Mutating an antibody against a Sel1 repeat protein

A phenylalanine on one of the target's helices sat against the antibody's third light-chain loop, in a hydrophobic patch flanked by polar and charged side chains. The target was a Sel1 repeat family protein from Thalassiosira oceanica, possibly a single domain of it. All structures and outcomes here were computed, and no affinity was measured.

Target sequence: MAKAFRHFEEAAMSGHVPARYKLGYMECEAGNYDLALQHWMIAAKMGEENSLNLVKSLFVAGLATKADYAAALRGYQSAIEEMSSPDRDKAENIGS

Starting antibody Fv: VH: EVKLQESGPSLVKPSQTLSLTCSVTGDPMKAILLSWIRQFPGNRLEYMGFVFGKRFPYYNPSLKSRISITRDTSKNQYYLDLNSVTTEDTAVYYCANNDEKYWGQGTTVTVSS VL: DIELTQSPATLSVTPGNSVSISCRASQSLESEFGIQLLFWYQQKSHESPRLLIKYASQLESGIPSRFSGSGSGTDFTLSINSVETEDLAVYFCQQITPRSVTFGGGTKLEIK

Modelled complex:
């Protein structure tokens, strides 16, 4: 079932994409900006746009490195591309 | 989702401090980083800065000696203080959320004797 | 600081015709993987700016499909196909870099 969130099961049980976004918020409020960044990078790599925008803002502020933002962008873009691809073209079993 | 509203005085005298408030209602996670942007007569936009969390401000270098942006999480409010204003600080002042999708309606501030 | 130069400063157009607005950056706005750190905003009279286009070409949710963006590196274009009277506004490009967020000077679109 797609609403079992496209099998983000480990993320859902331990903090699926919306929970990752909220964990970053909670860490940010506690002043733990490195942890907030880590949570938001994970959520961005799963295709969560709000988290990507927060990583962008941390990059503007100098709190995230170019490498951090590049990793988040790469993961976000890959996740968006996968959502537009047929399932049979997933990397794990496409012949070549 | 989130609503932003600027408030503060519409008239400030030269050399005084301009103090504005941005009130946030709705999802506070949509405004965890809040920016201030101003628009001069003639439409030019200037990004003033933001605050991230409680203590991580970014300030436009052209303003950094005069600007302070702060947050009160218990009130869901953000504050802009701009010291030593001149008539060149006359503008419409906006607050905007993390991704600049949600903007307040703006508040006009005139700096005049 | 990266300077953004918009042209033209003013456009007049008859509804139904198409227009293009240029934004030229003093330095490349390309990040890794070809993502362009360029954004477009619309501001109607007596309103706050509204985000139209992200990353040079990604249409923001809720924006009519007659708006589109293109370009890379230093040269970017906002296009409006079949302009409608409600498109009367000033259009701004914006860039981000570490410790620098700047806007273009704006392009005023007038409807005739």

HC and LC denote the antibody's heavy and light chains, each numbered sequentially. Every mutant was made from, and compared with, the best design so far, called the parent.

The first mutant combined HC Ile32Gly/Asn98Asp with LC Glu32Pro. Ile32 had rested against target Tyr25 and Leu54, Asn98 against Leu54, and Glu32 against Ala70. It was predicted to bind much more weakly and was dropped. No reliable complex emerged, and the three mutations could not be judged separately.

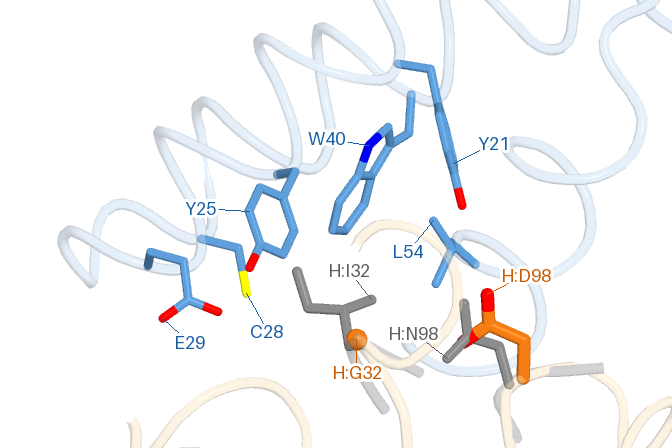
HC Ile32Gly/Asn98Asp on the parent's pose near target Tyr25 and Leu54, with old side chains gray, new ones orange and target residues blue. Only one of the repeated predictions is pictured each time, with dashes for its possible hydrogen bonds; a bond that most other predictions lack is treated as absent in the text.

Next came HC Gly53Glu/Phe56Val with LC Leu37Phe. Gly53 had grazed target Cys28, Phe56 had covered Tyr33 and Leu63, and Leu37 had met Tyr69. Predicted binding was far weaker, with no dependable pose. Crowding from the enlarged residues or lost packing at HC 56 could each have contributed.

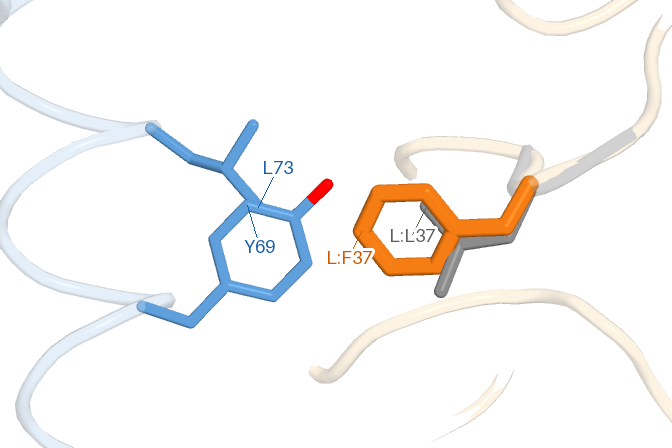
LC Leu37Phe on the parent's pose, with target Tyr69 and Leu73.

HC Phe56Leu changed only the ring lying against target Tyr33 and Leu63. This mutant was predicted to bind about as tightly as the parent, which stayed. Leucine kept Tyr33 but lost Leu63, while HC Phe50 picked up target Val60. An aromatic ring seemed dispensable here.

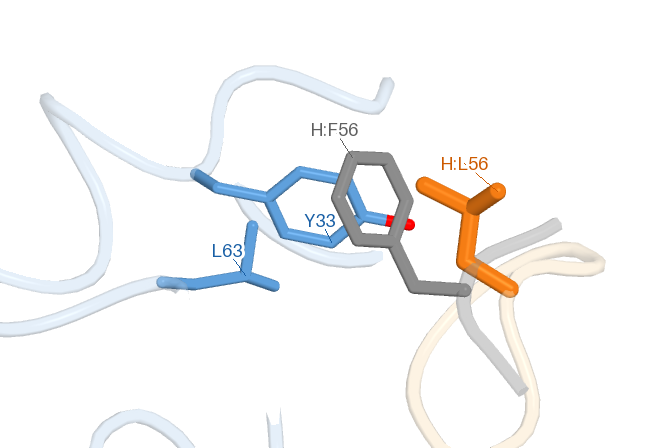
HC Phe56Leu beside target Tyr33 and Leu63.

LC Arg99Ile altered a CDR-L3 residue whose backbone was hydrogen-bonded to the backbone of target Val60. The mutant was predicted to bind far more weakly and could not be placed with confidence. Although that bond needs no particular side chain, isoleucine branches close to the backbone and may have disfavored the loop shape that presents it.

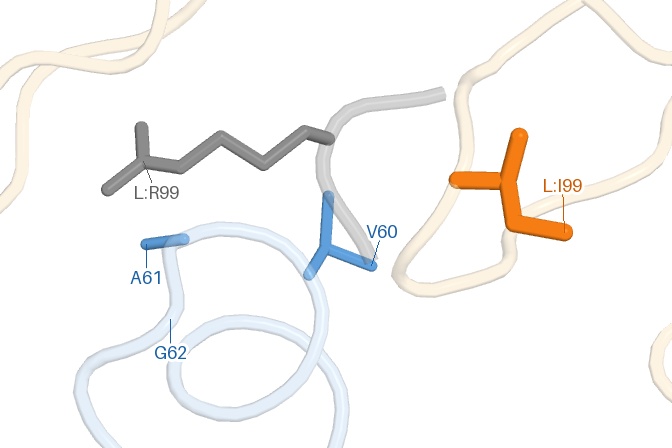
LC Arg99Ile on the parent's pose, near target Val60, Ala61 and Gly62.

HC Ile32Gly was then tried alone, removing the CDR-H1 side chain that touched target Tyr25 and Leu54. It was predicted to bind more tightly and became the parent. Glycine made no persistent contact, but HC Phe50 gained target Val60, HC Phe52 gained Ser57, and HC Asn98 gained Asn53. Removing bulk probably let neighboring loops settle against the helix. A mutation from a poor combination can thus be worth testing by itself.

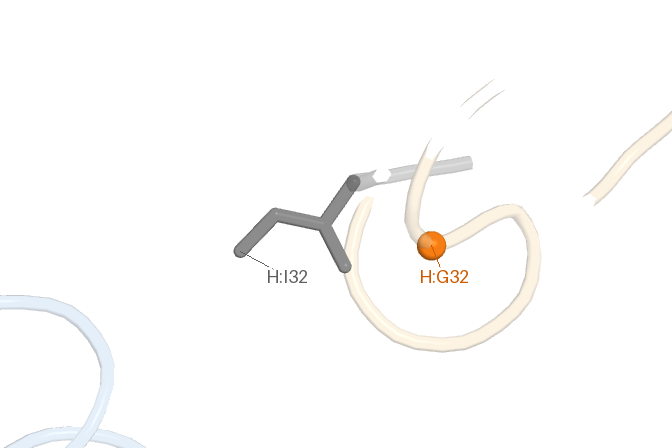
HC Ile32Gly, with the earlier antibody laid onto the new pose and no target residue near enough to draw.

HC Phe56Leu was revisited in this background, where the ring still lay on target Tyr33 and Leu63. Predicted binding was again essentially unchanged, and phenylalanine stayed. Leucine now reached both partners, suggesting that either hydrophobic side chain could cover this patch.

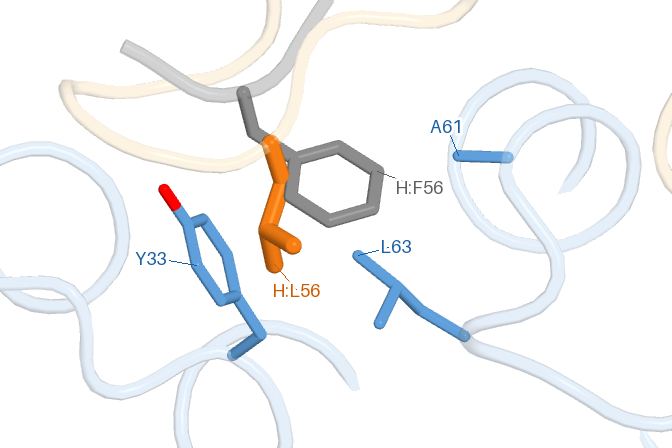
HC Phe56Leu with target Tyr33, Ala61 and Leu63.

HC Phe56Asp put a charge at the same site and was paired with LC Leu37Trp, replacing a leucine that touched target Phe59, Lys66 and Tyr69. The pair was predicted to bind more weakly and was set aside. Aspartate held no lasting contact, tryptophan traded Lys66 for Lys56, and the pose shifted. A carboxylate is a poor match for a hydrophobic patch, but the bulky indole may equally have displaced the antibody.

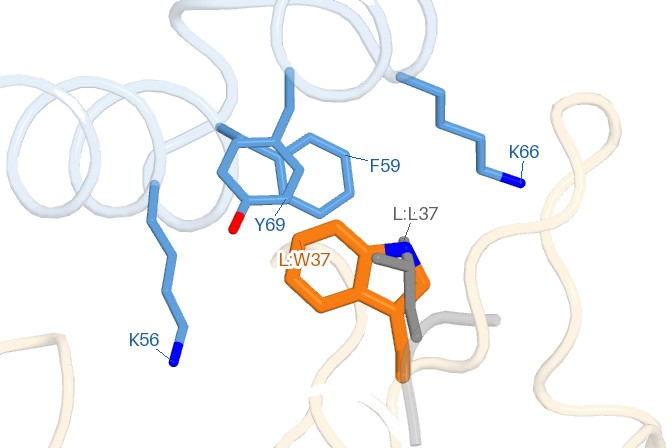
LC Leu37Trp among target Lys56, Phe59, Lys66 and Tyr69.

Another mutant joined HC Glu100Pro to LC Ile96Tyr/Arg99Lys. Glu100 had brushed target Lys56, Ile96 had contacted Lys56, Phe59, Val60 and Tyr69, and Arg99 had made the backbone bond to Val60. Weaker binding was predicted. Lysine preserved that bond, but tyrosine lost Phe59 and Tyr69, and proline had no stable contact. HC Asn98 exchanged its hydrogen bond to target Lys56 for one to Asn50, and HC Asp99 let go of Asn53. Either a distorted CDR-H3 or poorer packing in CDR-L3 could account for the result.

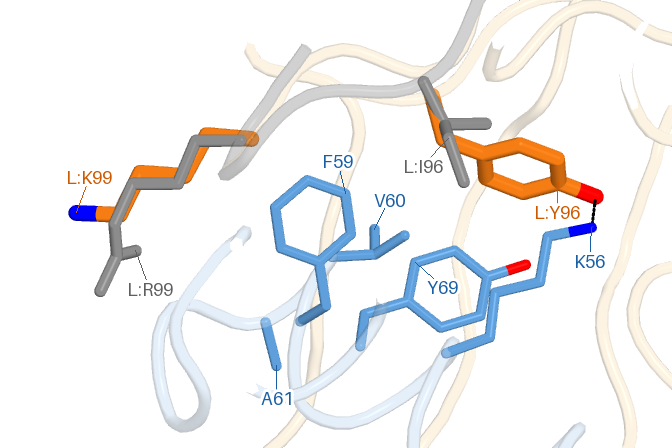
LC Ile96Tyr/Arg99Lys near target Lys56, Phe59, Val60 and Tyr69.

LC Ser31Tyr/Tyr55Met replaced a serine against target Lys66 and a tyrosine that hydrogen-bonded to Tyr69 while touching it and Leu73. This mutant was also predicted to bind more weakly than the parent. The new tyrosine added target Phe59, but methionine kept only Leu73, and hydrogen bonds from LC Glu30 to Lys66 and LC Gln58 to Gln77 disappeared. The added packing apparently did not offset the lost polar contacts.

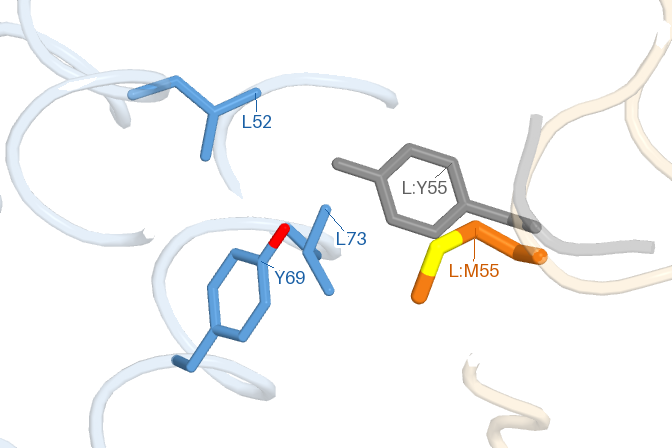
LC Tyr55Met beside target Leu52, Tyr69 and Leu73.

LC Phe33Tyr added a hydroxyl to the CDR-L1 ring lying across target Ala70, Ala71 and Arg74. Tighter binding was predicted, and the mutation was carried forward. Tyrosine touched the same residues without a new hydrogen bond, so the contacts did not explain the gain. A more polar ring may simply suit a spot next to arginine.

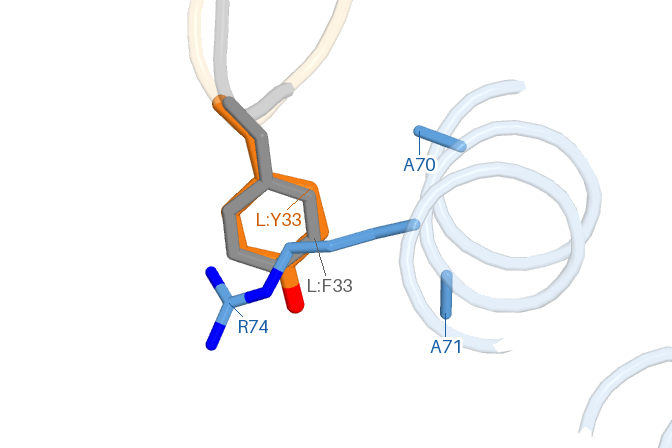
LC Phe33Tyr against target Ala70, Ala71 and Arg74.

HC Leu33Gln was combined with LC Pro98Phe/Arg99Asn. Leu33 had packed against target Leu54 and Pro98 against Phe59, while Arg99 had bonded to the backbones of Val60 and Ala61. The mutant was predicted to bind more weakly and was not kept. Glutamine left Leu54 and bonded to Ser57, which HC Asn98 released. Phenylalanine touched Phe59 and Gly62, and asparagine retained only the Val60 bond. Even a new salt bridge from HC Glu100 to target Lys56 seemed not to repay these combined disturbances.

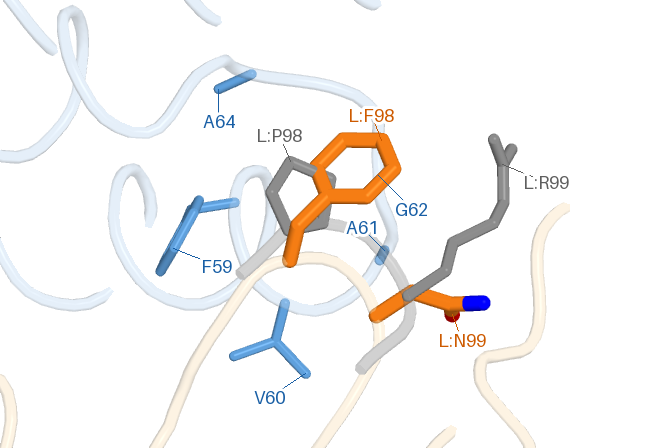
LC Pro98Phe/Arg99Asn near target Phe59, Val60, Ala61 and Gly62.

HC Asp99Lys reversed the charge of a CDR-H3 residue that hydrogen-bonded to target Asn53 but lay near the like-charged Glu49. Predicted binding became much weaker, and no credible pose remained. Whatever attraction Glu49 offered, the long, positive lysine may have fitted badly beside Asn53 or been repelled by target Lys56.

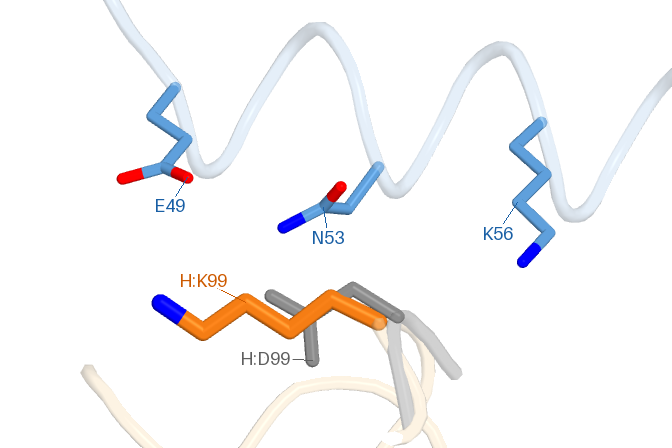
HC Asp99Lys on the parent's pose, with target Glu49, Asn53 and Lys56.

In LC Glu32Pro/Thr97Ser, the original glutamate had touched target Ala67, and the threonine had only skimmed Phe59 and Val60. This mutant was predicted to bind more tightly and took over as the parent. Proline nestled against Lys66, Ala67 and Ala70, while serine remained peripheral. A compact ring plausibly suited the alanine-rich helix face, although neither mutation was tested alone.

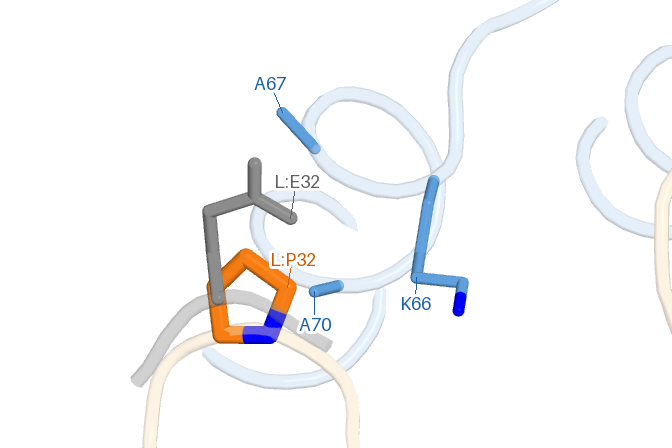
LC Glu32Pro against target Lys66, Ala67 and Ala70.

HC Leu33Phe/Phe52Ser/Gly53Glu followed. Leu33 had contacted target Leu54, Phe52 had spanned Cys28, Tyr33, Ser57 and Leu58, and Gly53 had lain just within reach of Cys28 and Glu29. The prediction was for far weaker binding, without a trustworthy complex. Serine would leave a hydrophobic surface uncovered, and glutamate would bring negative charge near Glu29, but the individual effects were unresolved.

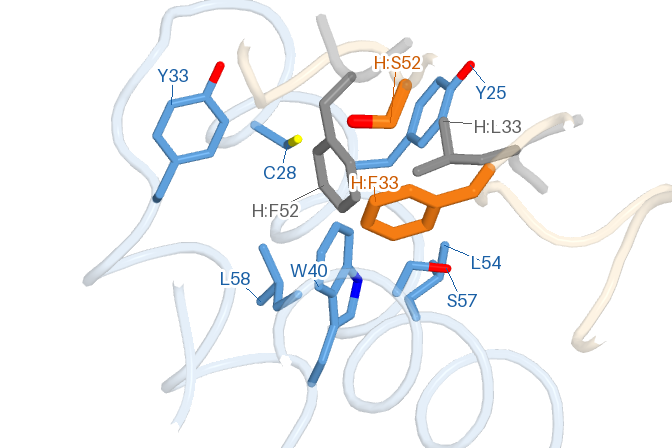
HC Leu33Phe/Phe52Ser on the parent's pose, near target Cys28, Tyr33, Leu54 and Leu58.

LC Pro98Leu exchanged the proline resting on target Phe59. It was predicted to bind much more weakly. Leucine made only glancing contact with Phe59, Val60 and Gly62, and LC Leu37 lost target Lys66, though LC Lys54 gained a salt bridge to Glu49. Proline probably both shaped the loop and fitted against Phe59, a contact that phenylalanine had kept in the earlier, less damaging combination.

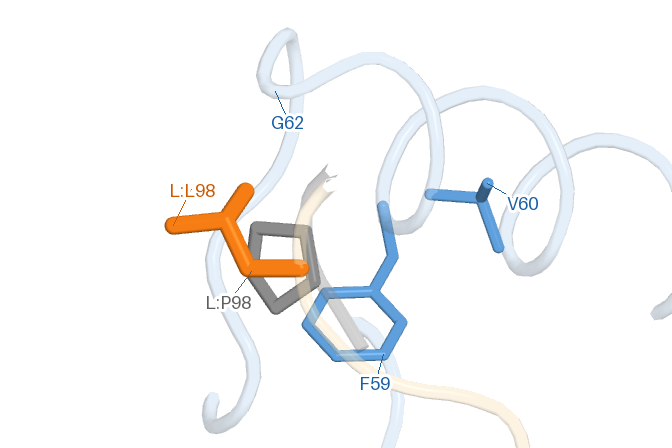
LC Pro98Leu beside target Phe59, Val60 and Gly62.

LC Ile96Val trimmed a side chain touching target Lys56, Phe59 and Tyr69. Predicted binding hardly changed, so the parent stood. Valine held Lys56 and Phe59 but not Tyr69, and HC Phe52 lost target Tyr33. The extra reach of isoleucine appeared unnecessary.

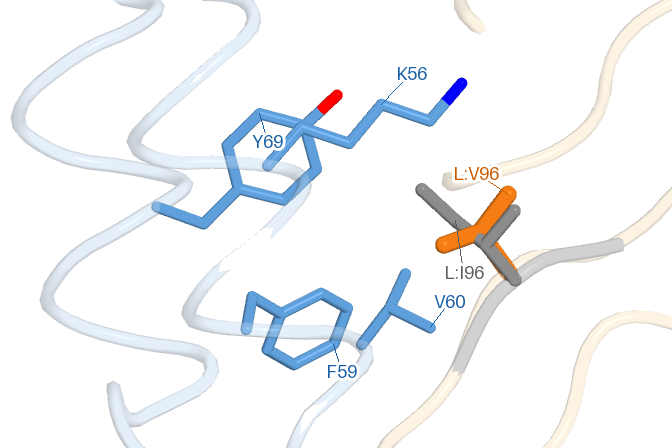
LC Ile96Val with target Lys56, Phe59, Val60 and Tyr69.

HC Phe52Leu was then tried with LC Ser31Ala/Ile96Val. Phe52 had covered target Cys28, Tyr33, Ser57 and Leu58, Ser31 had touched Lys66, and Ile96 had met Lys56, Phe59 and Tyr69. The mutant was predicted to bind more tightly, and all three mutations were adopted. Leucine gave up only Ser57, alanine kept Lys66, and valine again lost Tyr69. HC Phe56 took over target Ala61 from HC Tyr58, and LC Gln58 bonded to Gln77. Since Ile96Val alone had been neutral, the gain probably involved one or both of the other mutations, perhaps through a closer fit.

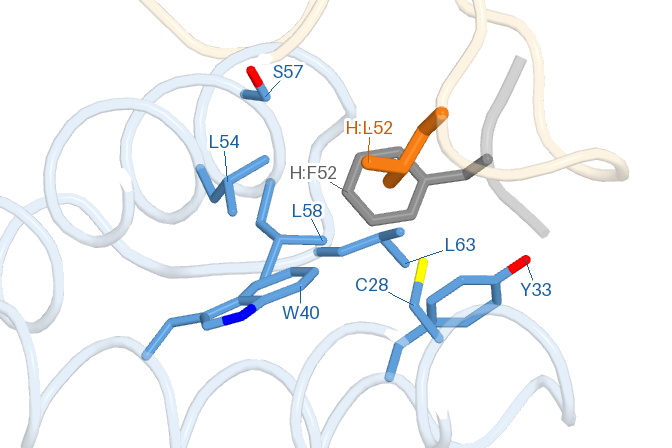
HC Phe52Leu among target Cys28, Tyr33, Ser57 and Leu58.

HC Asp99Asn removed the charge near target Glu49 from the residue hydrogen-bonded to Asn53. Binding was predicted to stay about the same, and aspartate was retained. Asparagine still touched Asn53 but lost the hydrogen bond, which may have canceled the relief from repulsion.

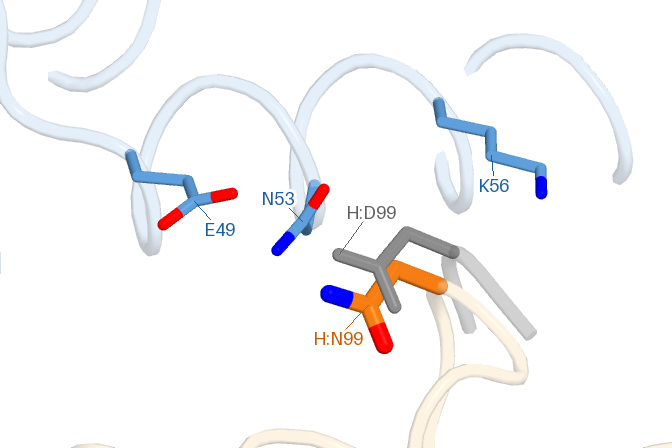
HC Asp99Asn near target Glu49, Asn53 and Lys56.

The best design carried HC Ile32Gly/Phe52Leu and LC Ser31Ala/Glu32Pro/Phe33Tyr/Ile96Val/Thr97Ser. It was predicted to bind much more tightly than the starting antibody, with a confidently modeled interface.

Final sequence: VH: EVKLQESGPSLVKPSQTLSLTCSVTGDPMKAGLLSWIRQFPGNRLEYMGFVLGKRFPYYNPSLKSRISITRDTSKNQYYLDLNSVTTEDTAVYYCANNDEKYWGQGTTVTVSS VL: DIELTQSPATLSVTPGNSVSISCRASQSLEAPYGIQLLFWYQQKSHESPRLLIKYASQLESGIPSRFSGSGSGTDFTLSINSVETEDLAVYFCQQVSPRSVTFGGGTKLEIK

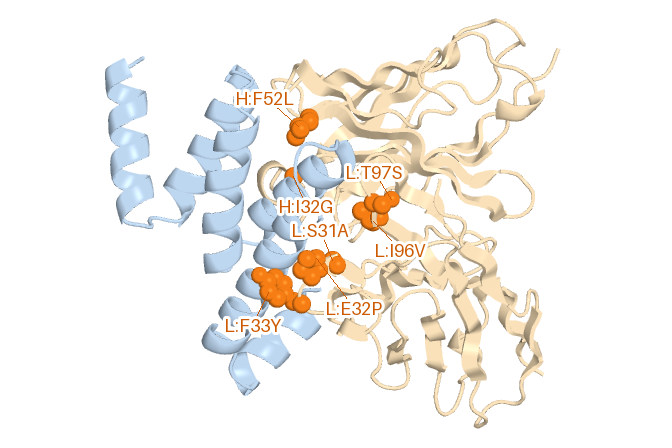
The final complex, with the target pale blue, the antibody pale orange and side chains that differ from the start as orange spheres.

For this target, the predictions favored close hydrophobic packing around Phe59 and Val60, supplied by leucine at LC 37, valine or isoleucine at LC 96 and proline at LC 98, with LC Arg99 bonding to the target backbone. The patch around target Cys28, Tyr33, Leu58 and Leu63 suited leucine or phenylalanine at HC 52 and HC 56. The helix face from target Lys66 to Arg74 favored tyrosine at LC 33 and accommodated compact residues at LC 31 and LC 32. At HC 32, glycine was preferred to isoleucine.

The favored design also kept hydrogen bonds from HC Met29 to target Tyr21 and Asn50, HC Asn98 to Lys56 and Ser57, and LC Tyr55 to Tyr69, plus the salt bridge from HC Arg71 to Glu29. HC 99 accepted either short polar residue, aspartate or asparagine. The predictions argued most clearly against lysine there, leucine at LC 98 and isoleucine at LC 99. More tentatively, since the evidence came from combinations, they discouraged large aromatics at LC 37 and LC 96 and polar or acidic replacements at HC 52, HC 53 and HC 56.